# A nanobody against ribosome-binding factor A

Target, ribosome-binding factor A from a Clostridiales bacterium: MSERILRVNSEIQKAISYIIANEIKNPLIKGLITVTKVDTTADLDQCKVYLSIFEEDTKDEVFNQIKHSAGFIRRELARAVDLRKVPFLTFYLDESFAYGSKIDETINKINEDRNN

Starting nanobody: QVQLQESGGGLVQAGGSLRLSCAVSGISLDDTDFYWYRQAPGKQRELVAIIMLGDTTQYADSAKGRFTISRDNTKNTVYLQMDNLKPEDTAVYYCNARRDGVSYWGQGTQVTVSS

The two are predicted to dock like this:
């Protein structure tokens, strides 16, 4: 992955994180949401956006609402980043937090027992 | 190696304030998301606050308006300012760093809020 695309991904990730947290007015999009990764094509045509949604009860509804807001998010992205071309966005769930958190809790508990 | 070490916990009266610190080594604050979790006795660990790349923050409903997550890149430290503390905030507080799907945890710091 080129240095240019790495910088583009970083700027898009920061911008989309801010837009989701602060700019979306849809009241169904709430709770703890992070953008964990973005992956933009070299021609700046497409960008995959990976999300973690920590509220399990509403995760699928929140994810669907974010997908339906893709046009708004892209419009705000165009205002927030200085790119020659603003990519179309496709959203995915990043479920690594769910599995990783259970493993990490087990490791932390083992370490606590050993320290005691 | 990545290390996170929490400090700043203690005993405080309800309505008081505490500032937790998470000293970070072995990983860059600039490209890493940081989280504060807490775990009360007999309860599951719960996410309290997030600071993402670009310093966008988010808070659990129980923390909004009272807690502030921040970081100081020159000190390699992440903070949780906790104001207007309540007995319900009594818990062990954990700093967590996540990068590329890998989590790193501190050992935790005890916060006890007396009524």

The site spanned a target helix carrying Gln13, Ser17 and Ala21, the strand around Thr34, and loops bearing Leu32, Phe54 and Phe97. The nanobody's CDR2 lay against the helix and strand, while its Tyr35, Leu47 and Arg98 met the loops. Residues are numbered sequentially along each chain, not by an antibody scheme. All structures and binding effects here were computed, not measured.

## CDR2 and CDR3 beside the target's strands

The first step, Met52→Gln + Gly101→Phe, was expected to give a much stronger binder and was carried forward. In CDR2, Met52 had rested against the target's Ser17 and Thr34; glutamine stayed against Thr34 and hydrogen-bonded to Ser17. In CDR3, Gly101 had made no steady contact, whereas phenylalanine reached the target's Lys37, Tyr50 and Asp94. Either swap, or both, could account for the gain.

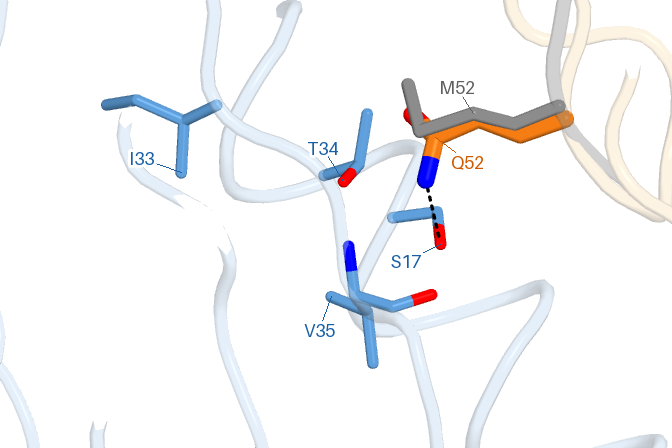
Met52→Gln beside the target's Ser17 and Thr34, with the old side chain gray, the new one orange and target residues blue. The close-ups each come from a single predicted structure, whose polar contacts are dashed; only those that persist from model to model count as bonds in the text.

Arg98→Tyr in CDR3 was predicted to bind more strongly and was also kept. Arginine had hydrogen-bonded to the target's Ser96 and leaned on Phe97. Tyrosine retained Phe97, added Thr36 and Asp94, and hydrogen-bonded to Asp94, as suits a ring with a polar tip. The binder's Tyr35 also gained a hydrogen bond to the target's Thr34.

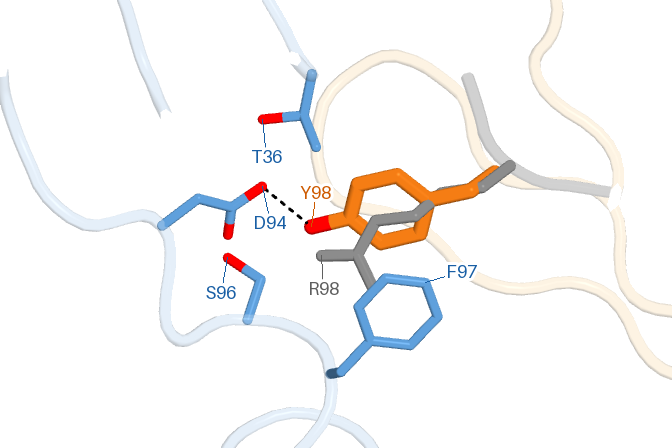
Arg98→Tyr with the target's Thr36, Asp94, Ser96 and Phe97.

## The patch around the target's Phe97

Tyr98→Asn + Phe101→Leu was expected to be a much weaker binder than the best design so far. Asparagine touched only the target's Phe97, losing Thr36 and Asp94, while leucine kept Lys37 and Asp94 but lost Tyr50. Both smaller side chains covered less of the target, though their shares of the loss could not be separated.

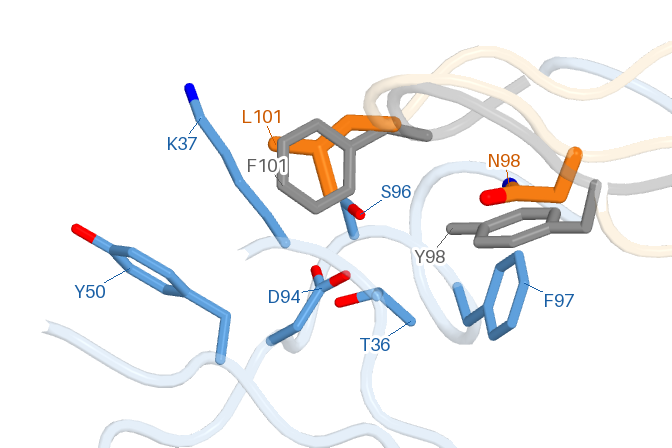
Tyr98→Asn + Phe101→Leu near the target's Thr36, Tyr50, Asp94 and Phe97.

With Tyr35→Val in CDR1, predicted binding fell sharply. Tyrosine had contacted the target's Thr34, Phe54 and Phe97 and hydrogen-bonded to Thr34; valine kept only Phe97. It was probably too short to span the patch, and it had no hydroxyl to offer.

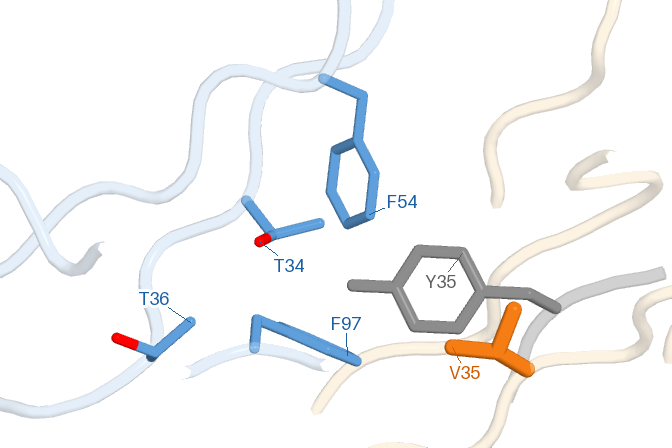
Tyr35→Val with the target's Thr34, Phe54 and Phe97.

Tyr98→Ala likewise gave a much weaker binder in the predictions. Alanine kept none of tyrosine's contacts with the target's Thr36, Asp94 and Phe97. The binder's Tyr35 also lost Phe97, suggesting that the two tyrosines supported each other's placement.

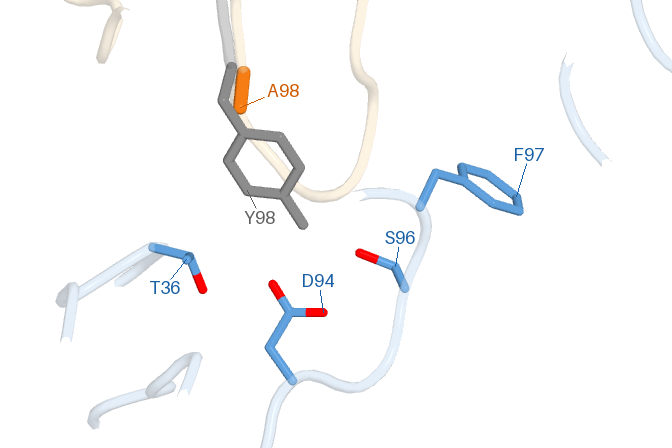
Tyr98→Ala with the target's Thr36, Asp94 and Phe97.

The Tyr98→Val design was expected to bind far more weakly too. Valine touched the target's Phe97 but reached neither Thr36 nor Asp94, so a small hydrophobic contact was apparently insufficient.

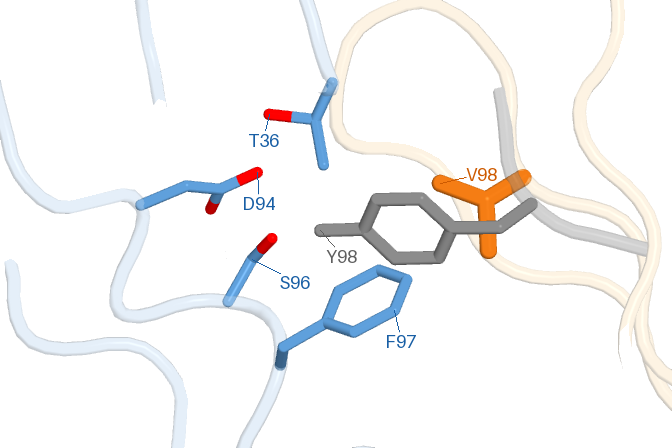
Tyr98→Val with the target's Thr36, Asp94 and Phe97.

## The helix face and the flank of CDR3

Gln52→Asn + Leu53→Ile lowered predicted affinity. Asparagine, one methylene shorter than glutamine, preserved the hydrogen bond to the target's Ser17 but lost Thr34. Isoleucine retained leucine's contact with the target's Gln13 and added Lys14. Lost reach at binder position 52 was a plausible cause, but neither swap was tested alone.

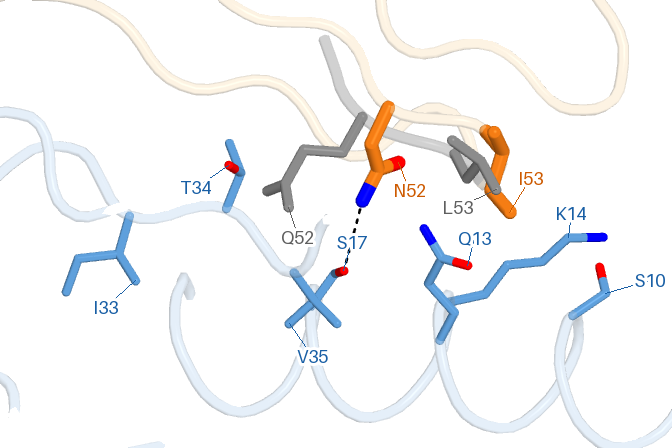
Gln52→Asn + Leu53→Ile near the target's Gln13, Lys14, Ser17 and Thr34.

Ser103→Leu in CDR3 was expected to make a weaker binder. Leucine settled against the target's Phe97, which serine had only grazed. However, the binder's Tyr35 lost its hydrogen bond to the target's Thr34, and Tyr98 traded packing against the target's Asp94 for Ser96. The added bulk seemed to disturb more useful contacts nearby.

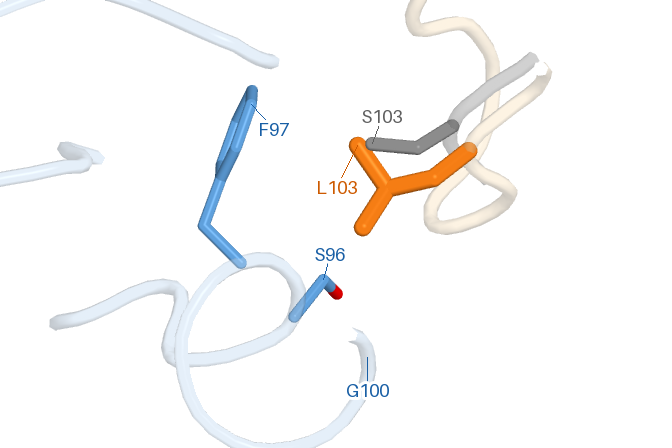
Ser103→Leu beside the target's Ser96 and Phe97.

Asp33→Gln in CDR1 was expected to make a stronger binder, and it became part of the best design so far. Aspartate had only brushed the target's Gln13, Val35 and Thr36. Glutamine hydrogen-bonded to Gln13 and to the backbone of Val35, and the binder's Gln52 gained packing against the target's Ser17. A longer, neutral amide that can both donate and accept hydrogen bonds probably bridged helix and strand better.

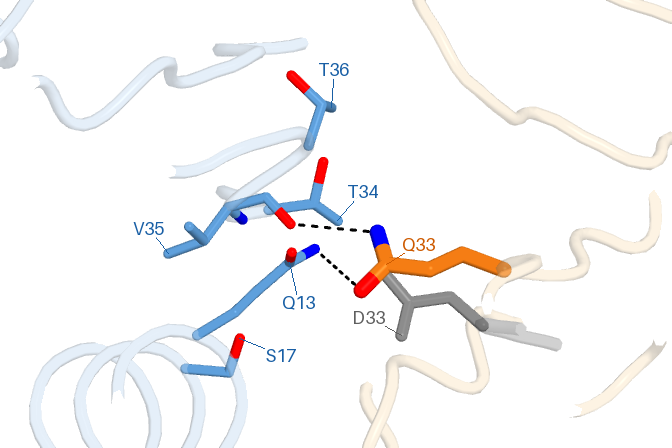
Asp33→Gln with the target's Gln13, Val35 and Thr36.

## Contacts at the target's Lys14, Thr34 and Asp94

For Leu53→Trp + Tyr98→Phe, the prediction was a much weaker binder. Tryptophan left the target's Gln13 for Lys14 and a hydrogen bond to Ser10. Phenylalanine kept the target's Thr36 and Phe97 but, lacking a hydroxyl, lost Asp94. The salt bridge from the binder's Asp100 to the target's Lys37 also disappeared. With changes at both ends of the site, neither swap could be singled out.

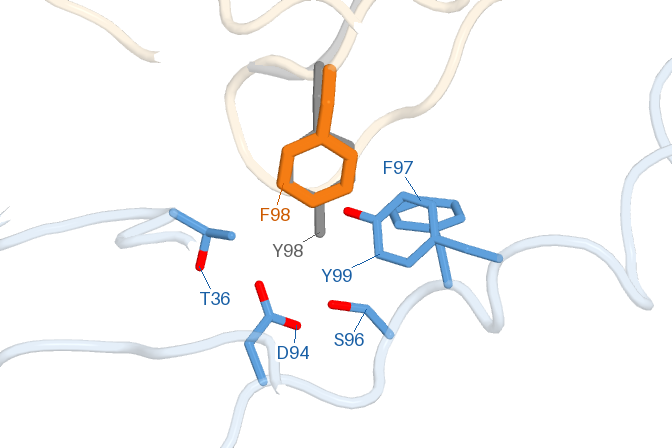
Tyr98→Phe with the target's Thr36, Asp94 and Phe97.

Tyr98→Trp on its own was expected to weaken binding. The larger ring lay against the target's Thr36, Ser96 and Phe97 but gave up Asp94 and its hydrogen bond. More aromatic surface apparently brought no advantage.

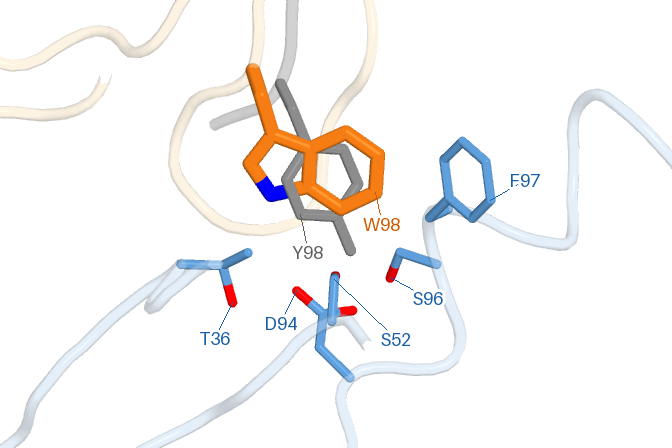
Tyr98→Trp with the target's Thr36, Asp94, Ser96 and Phe97.

Predicted binding also declined with Gly54→Pro in CDR2. Proline firmed up glycine's marginal contact with the target's Lys14, but the neighbouring binder residue Leu53 lost the target's Gln13. Proline restricts the backbone and may have reshaped the loop.

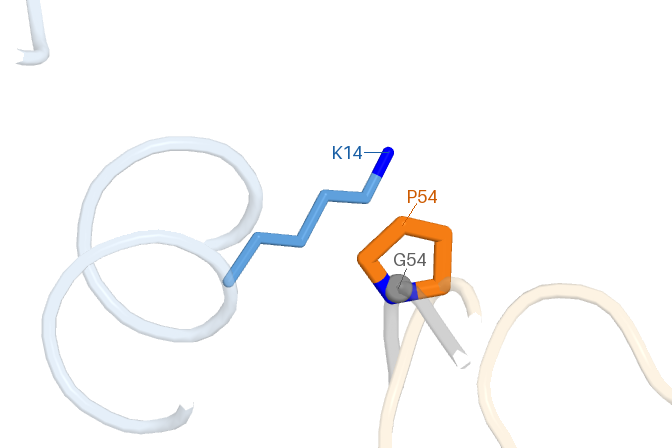
Gly54→Pro beside the target's Lys14.

Gln52→Thr + Asn96→Met produced a design expected to bind more weakly. By this step, Gln52 lay against the target's Ser17 and Thr34 and hydrogen-bonded to the Val35 backbone; threonine kept only Thr34. In CDR3, methionine made fuller contact with the target's Phe97 than asparagine had, while the binder's Gln58 lost the target's Ala21. Shortening residue 52 was again a possible cause that was not isolated.

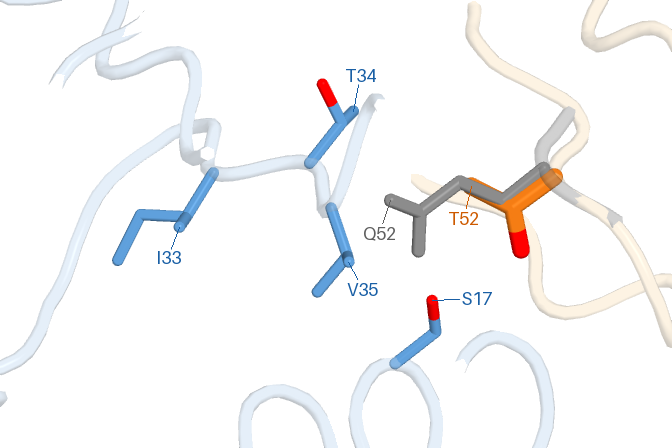
Gln52→Thr with the target's Ser17, Thr34 and Val35.

## CDR3 from the target's Thr36 to Phe97

Tyr98→Gln was expected to bind about as well as the best design so far, and tyrosine stayed. Glutamine kept only the target's Thr36, losing Asp94 and Phe97. The binder's Tyr35 also lost Phe97, while its Thr56 gained the target's Tyr18. These contacts did not readily explain the tie, which suggested that neither a ring nor the Asp94 hydrogen bond was indispensable.

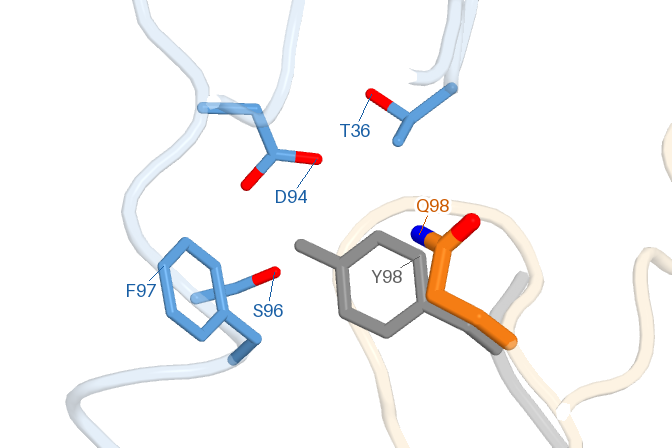
Tyr98→Gln with the target's Thr36, Asp94 and Phe97.

Asp100→Glu left predicted affinity essentially unchanged and was not adopted. Both acids formed a salt bridge with the target's Lys37, whose flexible side chain could presumably accommodate either length. The binder's Thr56 again picked up the target's Tyr18.

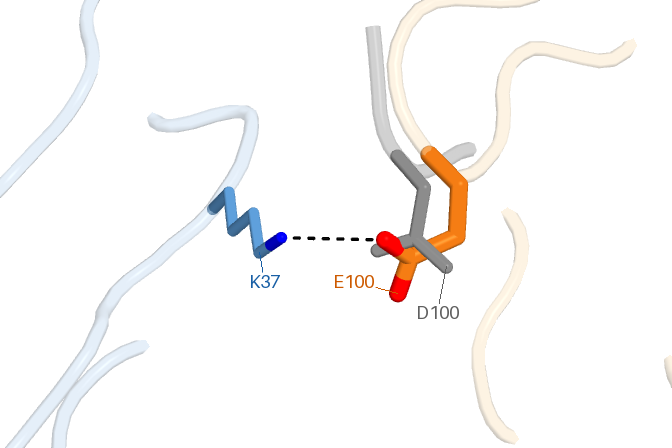
Asp100→Glu beside the target's Lys37.

Ser103→Gly was expected to be neither stronger nor weaker, so serine remained. Glycine lost the faint contact with the target's Phe97, which had probably contributed little.

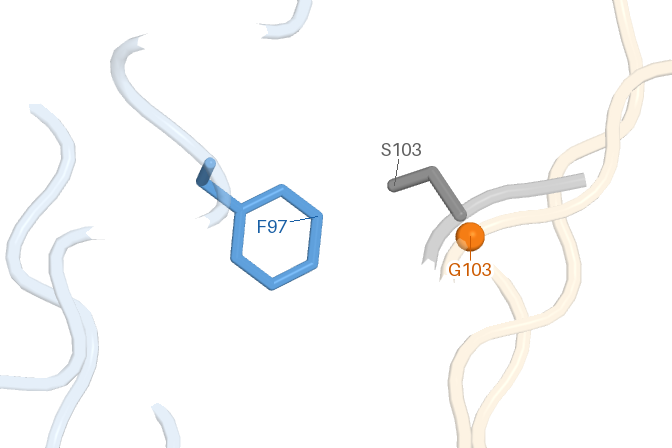
Ser103→Gly beside the target's Phe97.

Tyr98→Phe + Phe101→Ile was expected to be a weaker binder. Phe98 again kept the target's Thr36 and Phe97 without Asp94. Isoleucine exchanged the target's Lys37, Tyr50 and Asp94 for Ser96, and the binder's Asp100 lost its salt bridge. That bridge vanished in both designs containing Phe98, although each carried another swap.

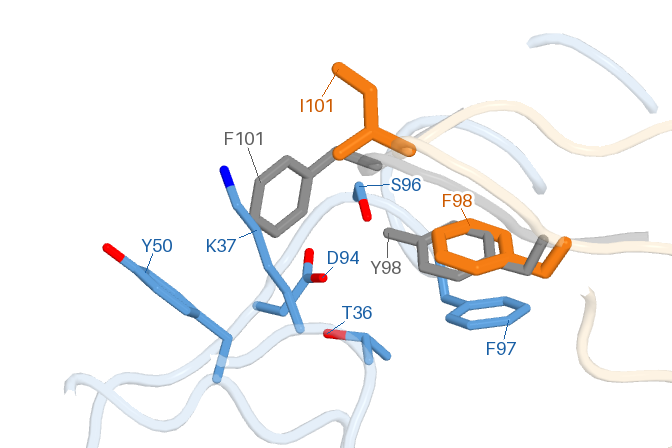
Tyr98→Phe + Phe101→Ile near the target's Lys37, Tyr50, Asp94 and Phe97.

## The resulting interface

The best design overall carried Asp33→Gln + Met52→Gln + Arg98→Tyr + Gly101→Phe. It was expected to be a much stronger binder than the starting nanobody, and its interface was predicted with confidence.

Its sequence: QVQLQESGGGLVQAGGSLRLSCAVSGISLDDTQFYWYRQAPGKQRELVAIIQLGDTTQYADSAKGRFTISRDNTKNTVYLQMDNLKPEDTAVYYCNAYRDFVSYWGQGTQVTVSS

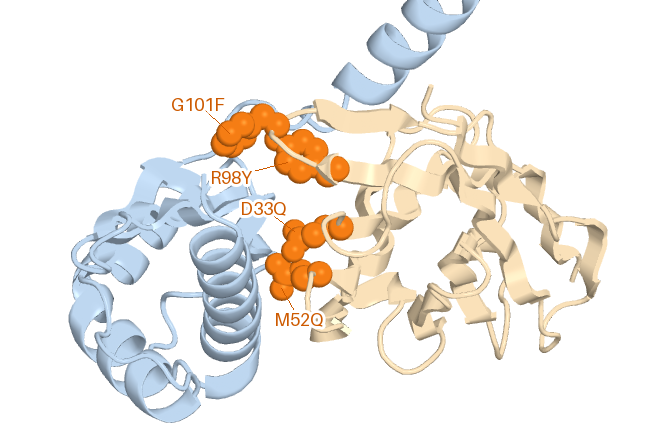
The final complex, with the target pale blue, the binder pale orange and the side chains that differ from the start as orange spheres.

The predictions favored long, neutral polar side chains between the target's helix and strand. The binder's Gln33 and Gln52 reached the target's Gln13, Ser17 and Val35 backbone, although only Gln33 was tested alone. Beside them, the unvaried Leu47 and Ile50 covered the target's Leu32, and Gln58 hydrogen-bonded to its Ile33 backbone.

Around the target's Phe97, the predictions favored tyrosine at binder position 35 and a side chain long enough to reach the target's Thr36 at position 98. Tyrosine or glutamine served best there; tryptophan showed that reach alone was not enough. Either acid at binder position 100 suited the target's Lys37. Phenylalanine at 101 covered the target's Lys37, Tyr50 and Asp94, though its support came only from paired swaps.

The predictions disfavored valine at binder position 35, short side chains at 98, proline at 54 and leucine at 103, and less certainly a shorter residue at 52. At 54 and 103, a new contact came with weaker predicted binding as established contacts nearby were lost.